Side-chain substitutions in a nanobody designed against archaeal ribonuclease P protein component 4

The target is archaeal ribonuclease P protein component 4, a subunit of the enzyme that removes the 5′ leader from precursor tRNA. The site spans helices rich in basic and polar residues, strands bearing aliphatic and aromatic side chains, and adjoining loops.

Target sequence: MQRDSNRKIALERIELLFELAKKSENKLSDRYVYLARKISMRYNLKFPKSLKQRFCHHCYIYFKPERVTVRISTKNKAVEYTCSECDKVTRYGYQRKKNNT

Starting nanobody (VHH) sequence: EVQLVESGGGVVQPGGSLRLSCAASGFTVSDSNMEWVRQAPGKGPEWVSSIISYIGIPLYADSVKGRFTISRDNSKNTLYLQMNSLRPEDTALYYCARGSFPFFAALGGDYKYSSQGTLVTVSS

Modelled complex:
Amino acid sequence: MQRDSNRKIALERIELLFELAKKSENKLSDRYVYLARKISMRYNLKFPKSLKQRFCHHCYIYFKPERVTVRISTKNKAVEYTCSECDKVTRYGYQRKKNNT
Amino acid sequence: EVQLVESGGGVVQPGGSLRLSCAASGFTVSDSNMEWVRQAPGKGPEWVSSIISYIGIPLYADSVKGRFTISRDNSKNTLYLQMNSLRPEDTALYYCARGSFPFFAALGGDYKYSSQGTLVTVSS
Repeated sequence: MQRDSNRKIALERIELLFELAKKSENKLSDRYVYLARKISMRYNLKFPKSLKQRFCHHCYIYFKPERVTVRISTKNKAVEYTCSECDKVTRYGYQRKKNNT
Repeated sequence: EVQLVESGGGVVQPGGSLRLSCAASGFTVSDSNMEWVRQAPGKGPEWVSSIISYIGIPLYADSVKGRFTISRDNSKNTLYLQMNSLRPEDTALYYCARGSFPFFAALGGDYKYSSQGTLVTVSS
């Protein structure tokens, strides 16, 4: 367990980068996601759940409405994000912790 | 303090339309996943529609797709549900809810529901 105060500062910086990404054109928005990921790796942080949905987890572009499609798969009990830039799918399953395989 | 106050329910004939409103306070509606949930008499809660935080992509249950439209007006901090081509099976108490990713409230997420609901009755 290390650097709890540094991890708090690092998380604040990640949140600021995502506020900038929201207001920026695509190329710069993607640069801010890259920087946020470098900070998360340096300080061994998990992204807050609210920020995880805002970028592609395969090619790391920032999601704007035109760059992603979202659907609910009732068969798989998951929310599926399809990145229009790399065509890969990220699935977020419904919480079923007690029913784990 | 987070509050959700819904309105717009009423009695309507089959094929009619209603627009539900959910006024939010204590948070910015576009910063949260927002949804509509309904509960018919004698049944459990049924997810109706959600709108994803920030990107604003709407999602619909198969039973309402093509008939209902979820939207939000950030200047009024209000969530809407436009319900067209209403059927008797749409009769229910409608609640709005605030949830967190990856699940919307009705799909198992952590959430806050409105306290009262607004009653929609579709009958001849």

Numbering is sequential along each chain and follows no antibody scheme. Each step makes one substitution in the best design so far, the incumbent, and is compared with it. All structures and binding effects are computed estimates that await experimental confirmation.

1. If Phe101Trp were made, binding would probably be about the same. Both rings rest against target Gln53 and Tyr92, so the larger indole is accommodated without finding a new partner. The starting design remains the incumbent.

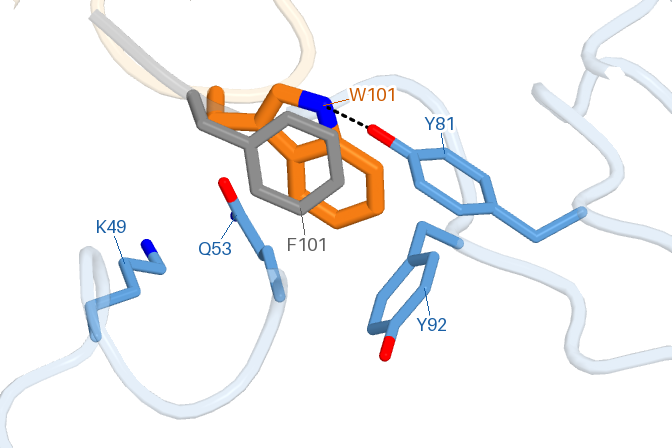
Phe101Trp beside target Lys49, Gln53, Tyr81 and Tyr92, with the old side chain gray, the new one orange and target residues blue. These views use one predicted model apiece and draw its polar contacts as dashes; a bond that most other predictions lack is treated as absent in the text.

2. The predicted affinity with Tyr54Ala falls far below the incumbent's. Binder Tyr54 lies against target Arg54, whereas the alanine variant cannot be placed reliably on the target. An aromatic ring offers arginine a broad surface that a methyl group presumably cannot replace. Tyrosine stays.

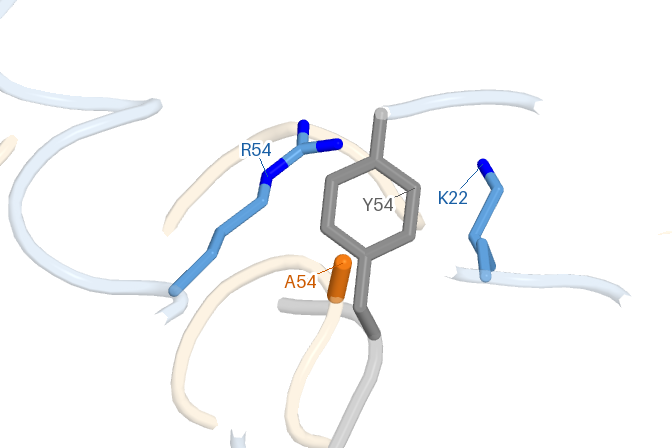
Tyr54Ala with target Lys22 and Arg54.

3. For modelled binding, Ile55Trp is strongly detrimental. Binder Ile55 only grazes target Phe63, Pro65, Val68, Val70 and Tyr81, yet tryptophan leaves no well-defined complex. This largely nonpolar patch may lack room for an indole, and isoleucine is kept.

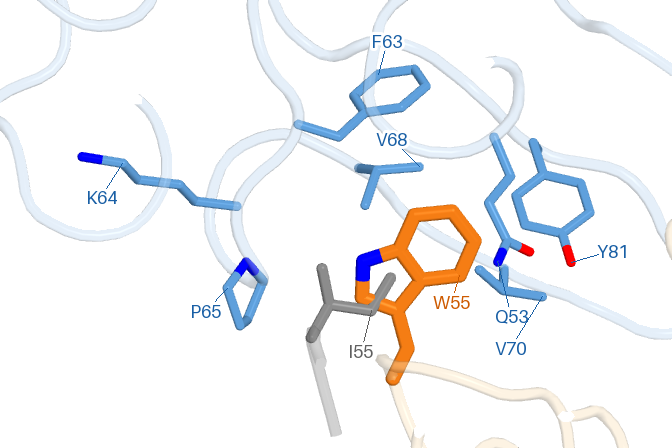
Ile55Trp among target Phe63, Pro65, Val68, Val70 and Tyr81.

4. The computed verdict on Phe101Gly is a roughly equivalent binder. Glycine gives up the ring's contacts with target Gln53 and Tyr92, while binder Asp31 gains a salt bridge to target Lys22. Either the ring contributes little or the new ion pair offsets its loss. The incumbent is unchanged.

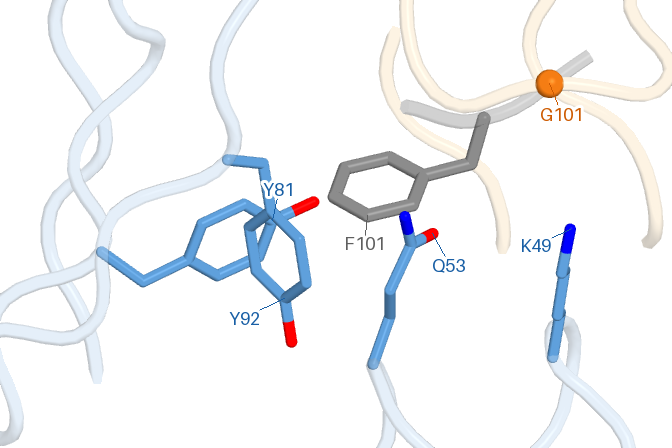
Phe101Gly with target Lys49, Gln53, Tyr81 and Tyr92.

5. With Pro102Asp, binding would probably be improved. Proline merely brushes target Tyr92, whereas aspartate settles against target Lys49. Placing a carboxylate near lysine plausibly outweighs the accompanying loss of contact between binder Phe101 and target Gln53. This variant becomes the incumbent.

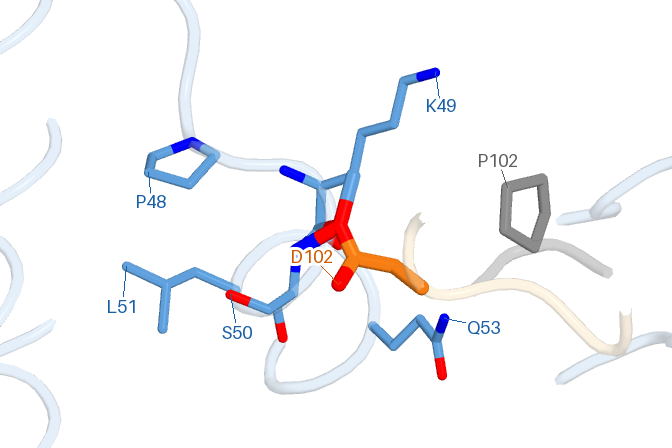
Pro102Asp near target Lys49, Ser50 and Gln53, with the old binder laid onto the new pose.

6. The expected affinity with Phe103Val trails that of the incumbent. Binder Phe103 lies against target Tyr92, but valine holds no lasting contact and the binder shifts. The shorter side chain probably cannot reach the aromatic partner, so phenylalanine is retained.

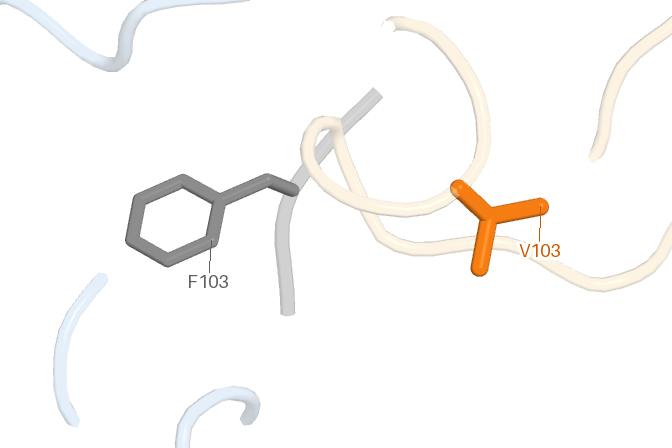
Phe103Val with the old binder laid onto the new pose and no target residue close enough to draw.

7. For predicted binding, Asp102Asn is detrimental. The contact with target Lys49 gives way to a glancing one with Gln95, the binder moves, and its Phe103 leaves target Tyr92. Asparagine is nearly the size of aspartate but neutral, which suggests that charge matters here. Aspartate stays.

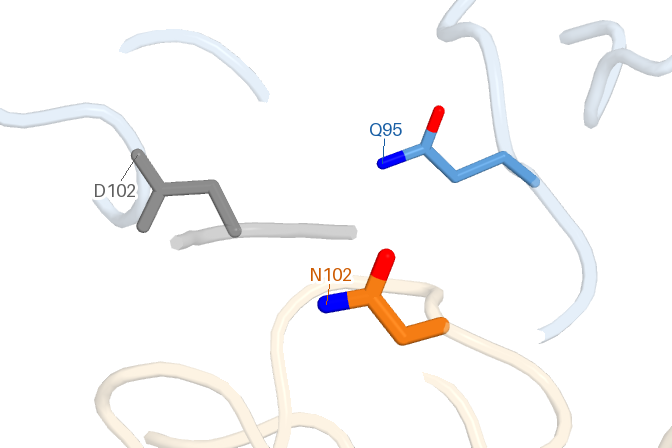
Asp102Asn near target Gln95, with the old binder superimposed on the new pose.

8. The Tyr54Ser variant is predicted to be a severely impaired binder. In the incumbent, Tyr54 hydrogen-bonds to the backbone of target Lys22 and lies against Lys22 and Tyr62. Serine yields no dependable binding arrangement, suggesting that a hydroxyl without the ring's reach and surface is insufficient. It is not adopted.

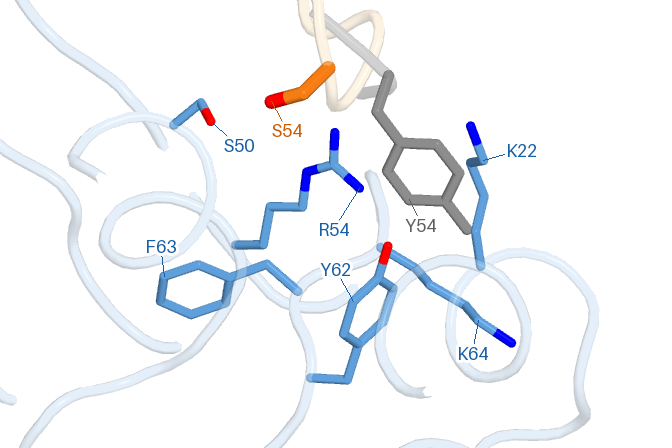
Tyr54Ser with target Lys22, Arg54, Tyr62 and their neighbours.

9. If Tyr54Arg were made, binding would probably be badly compromised. Tyrosine engages target Lys22 and Tyr62, while the arginine variant finds no settled position. Repulsion from target Lys22 and Arg54 may contribute, although loss of the ring is the feature shared with alanine and serine. The incumbent stands.

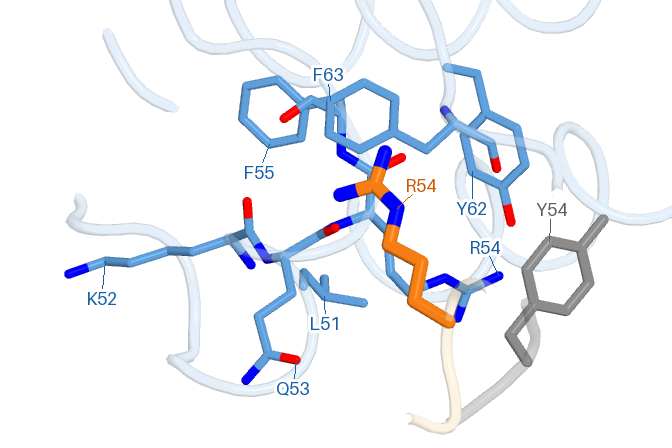
Tyr54Arg laid onto the earlier design's pose, near target Lys52, Gln53, Arg54 and Tyr62.

10. The computed affinity conferred by Asp102Trp is below the incumbent's. Tryptophan meets target Gln95 in place of Lys49, the binder is displaced, and its Phe103 loses target Tyr92. Added surface apparently does not make up for the missing charge, and the substitution is dropped.

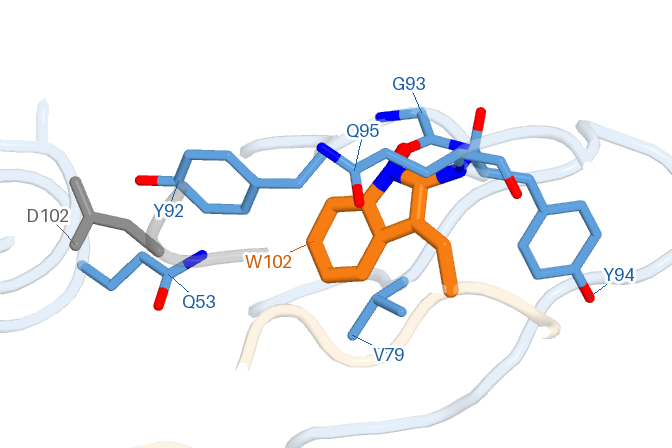
Asp102Trp near target Tyr92, Tyr94 and Gln95, with the old binder laid onto the new pose.

11. Asp102Leu is predicted to be detrimental to binding. Leucine gives up target Lys49 and only skims Val79. As the binder shifts, its Leu59, Phe103 and Phe104 lose target Arg71, Tyr92 and Val79, respectively. Together with proline, asparagine and tryptophan, this suggests that the acid helps set the binder's orientation. Asp102 is kept.

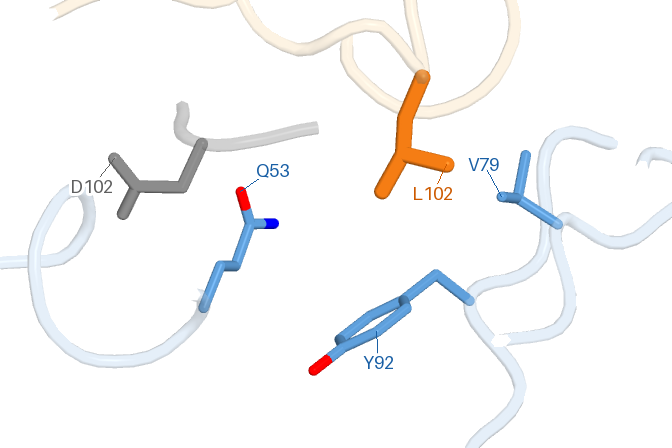
Asp102Leu near target Gln53, Val79 and Tyr92, with the old binder superimposed on the new pose.

12. The modelled verdict on Leu59His is a greatly impaired binder. Leucine lies across the target strand at Val70, Arg71 and Ile72, whereas histidine gives no trustworthy placement. A polar, rigid imidazole is probably a poor match for the aliphatic side chains there. Leucine remains.

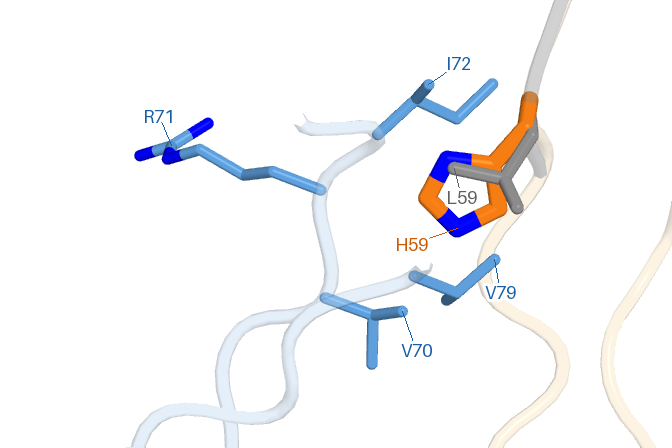
Leu59His laid onto the earlier design's pose, with target Val70, Arg71, Ile72 and Val79.

13. With Ser53Ala, binding would probably be improved. Binder Ser53 hydrogen-bonds to target Gln53 in the starting design but has no persistent partner in the incumbent, and alanine has none either. The contacts do not explain the gain, though shedding an unpaired hydroxyl could lower the cost of excluding water. Ala53 is carried forward with Asp102.

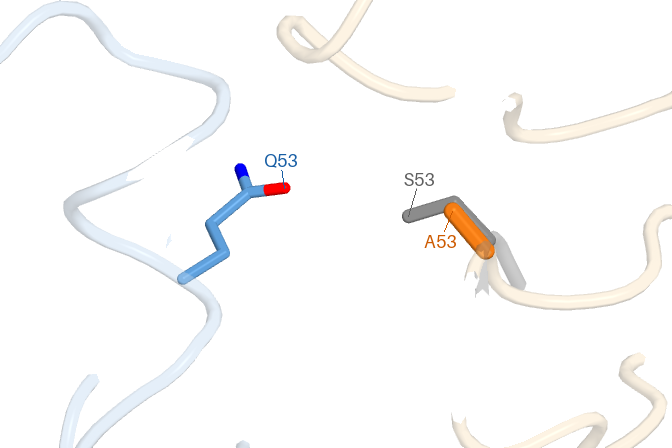
Ser53Ala beside target Gln53.

14. The predicted affinity with Ile57Phe lags far behind the incumbent's. Isoleucine sits against target Val68 and Val70; phenylalanine keeps Val70 but exchanges Val68 for Thr69. Both side chains are hydrophobic, so the penalty likely reflects shape, with the branched chain fitting the valines better than a flat ring. Isoleucine is retained.

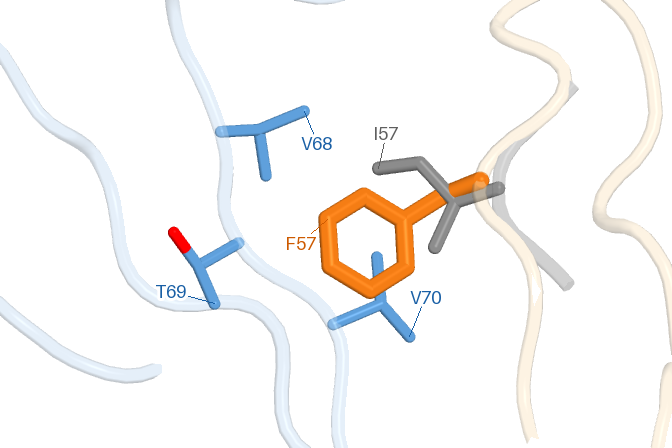
Ile57Phe with target Val68, Thr69 and Val70.

15. For computed binding, Ser32Tyr is beneficial. Neither residue keeps a stable contact with the target, so the contacts leave the gain unexplained. An indirect effect on the binder's loops is possible. Tyr32 joins Ala53 and Asp102 in the incumbent.

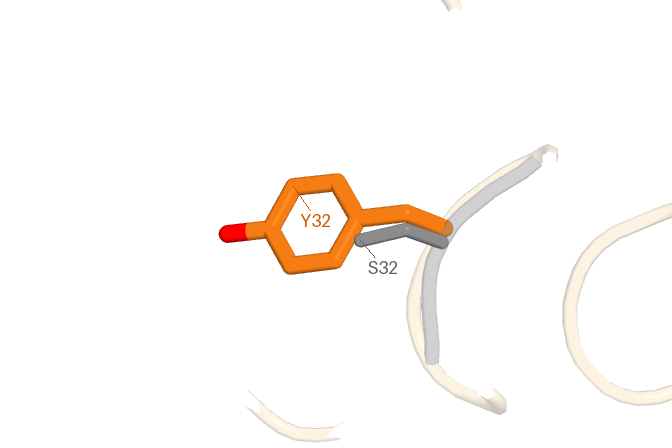
Ser32Tyr, with no target residue close enough to draw.

16. Tyr54Ser, now made in this incumbent, gives a severely impaired binder by prediction. Tyrosine contacts target Lys22 and Arg54 and hydrogen-bonds to the latter. Serine still touches Arg54 but loses both the hydrogen bond and Lys22. Binder Ile57 also parts from target Val68, and a new contact between binder Leu107 and target Tyr94 evidently does not compensate. Tyrosine stays.

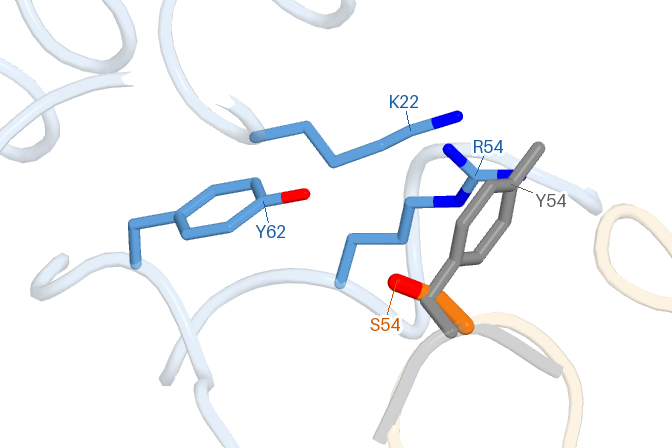
Tyr54Ser with target Lys22, Arg54 and Tyr62.

17. If Ile55Pro were made, binding would probably be much weaker. Isoleucine now fits against target Phe63, Lys64, Pro65 and Val68, and proline keeps all but Phe63. Elsewhere, binder Tyr54 gains target Tyr62 while binder Phe101 loses target Gln53. These changes seem modest for so large a penalty, so proline's restricted backbone may also strain the loop. The incumbent is kept.

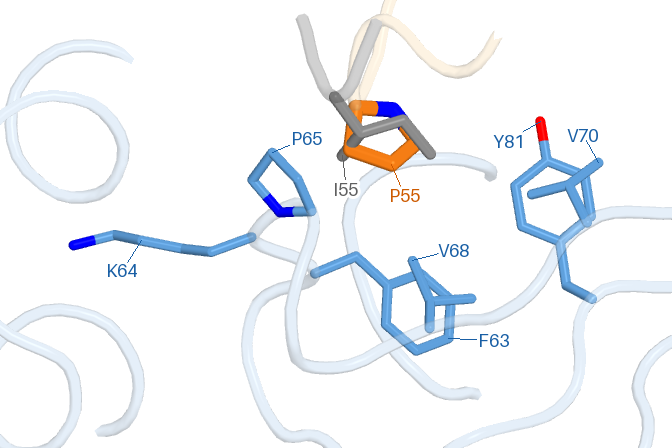
Ile55Pro among target Phe63, Lys64, Pro65 and Val68.

18. The expected affinity with Phe103Val, repeated in this background, trails that of the incumbent. The ring here engages target Gln53, Val79, Tyr81 and Tyr92, whereas valine makes only marginal contact with Gln95. Valine appears too small to span this partly aromatic patch and is not adopted.

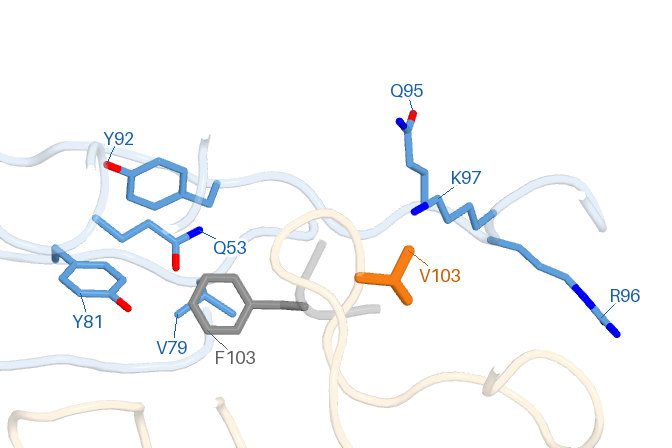
Phe103Val with target Gln53, Val79, Tyr81, Tyr92 and Gln95.

The best design overall is Ser32Tyr/Ser53Ala/Pro102Asp. It is predicted to bind far better than the starting nanobody, and its interface is modelled with confidence.

Final sequence: EVQLVESGGGVVQPGGSLRLSCAASGFTVSDYNMEWVRQAPGKGPEWVSSIIAYIGIPLYADSVKGRFTISRDNSKNTLYLQMNSLRPEDTALYYCARGSFDFFAALGGDYKYSSQGTLVTVSS

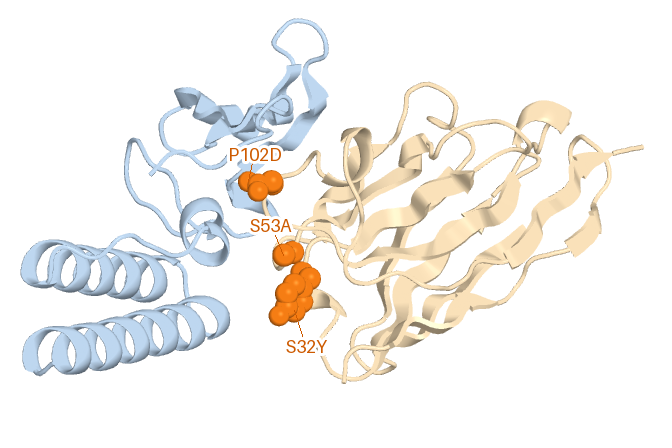
The whole final complex, with the target pale blue, the binder pale orange and the Ser32Tyr/Ser53Ala/Pro102Asp side chains as orange spheres.

The predictions favor a binder that covers the target's strand from Val68 to Ile72, and the preceding loop, with branched aliphatic side chains. Binder Ile55, Ile57 and Leu59 fill this role, supported by Trp47 against target Ile72. Aromatic residues are favored at binder position 54, where tyrosine meets target Lys22 and Arg54, and at 103, where phenylalanine meets target Gln53, Val79, Tyr81 and Tyr92. Binder Phe104, which is not varied, extends this surface to target Val79 and Tyr94.

Near the target's helical lysines, the models favor acid. In the final complex, binder Asp102 forms a salt bridge with target Lys49 and binder Asp31 with target Lys22, although only Asp102 is tested by substitution. Binder Tyr32 and Ala53 are preferred without lasting target contacts, and position 101 tolerates both glycine and tryptophan in the starting design. The predictions argue against small or basic residues at binder position 54, tryptophan or proline at 55, phenylalanine at 57, histidine at 59, an uncharged residue at 102, and valine in place of the ring at 103.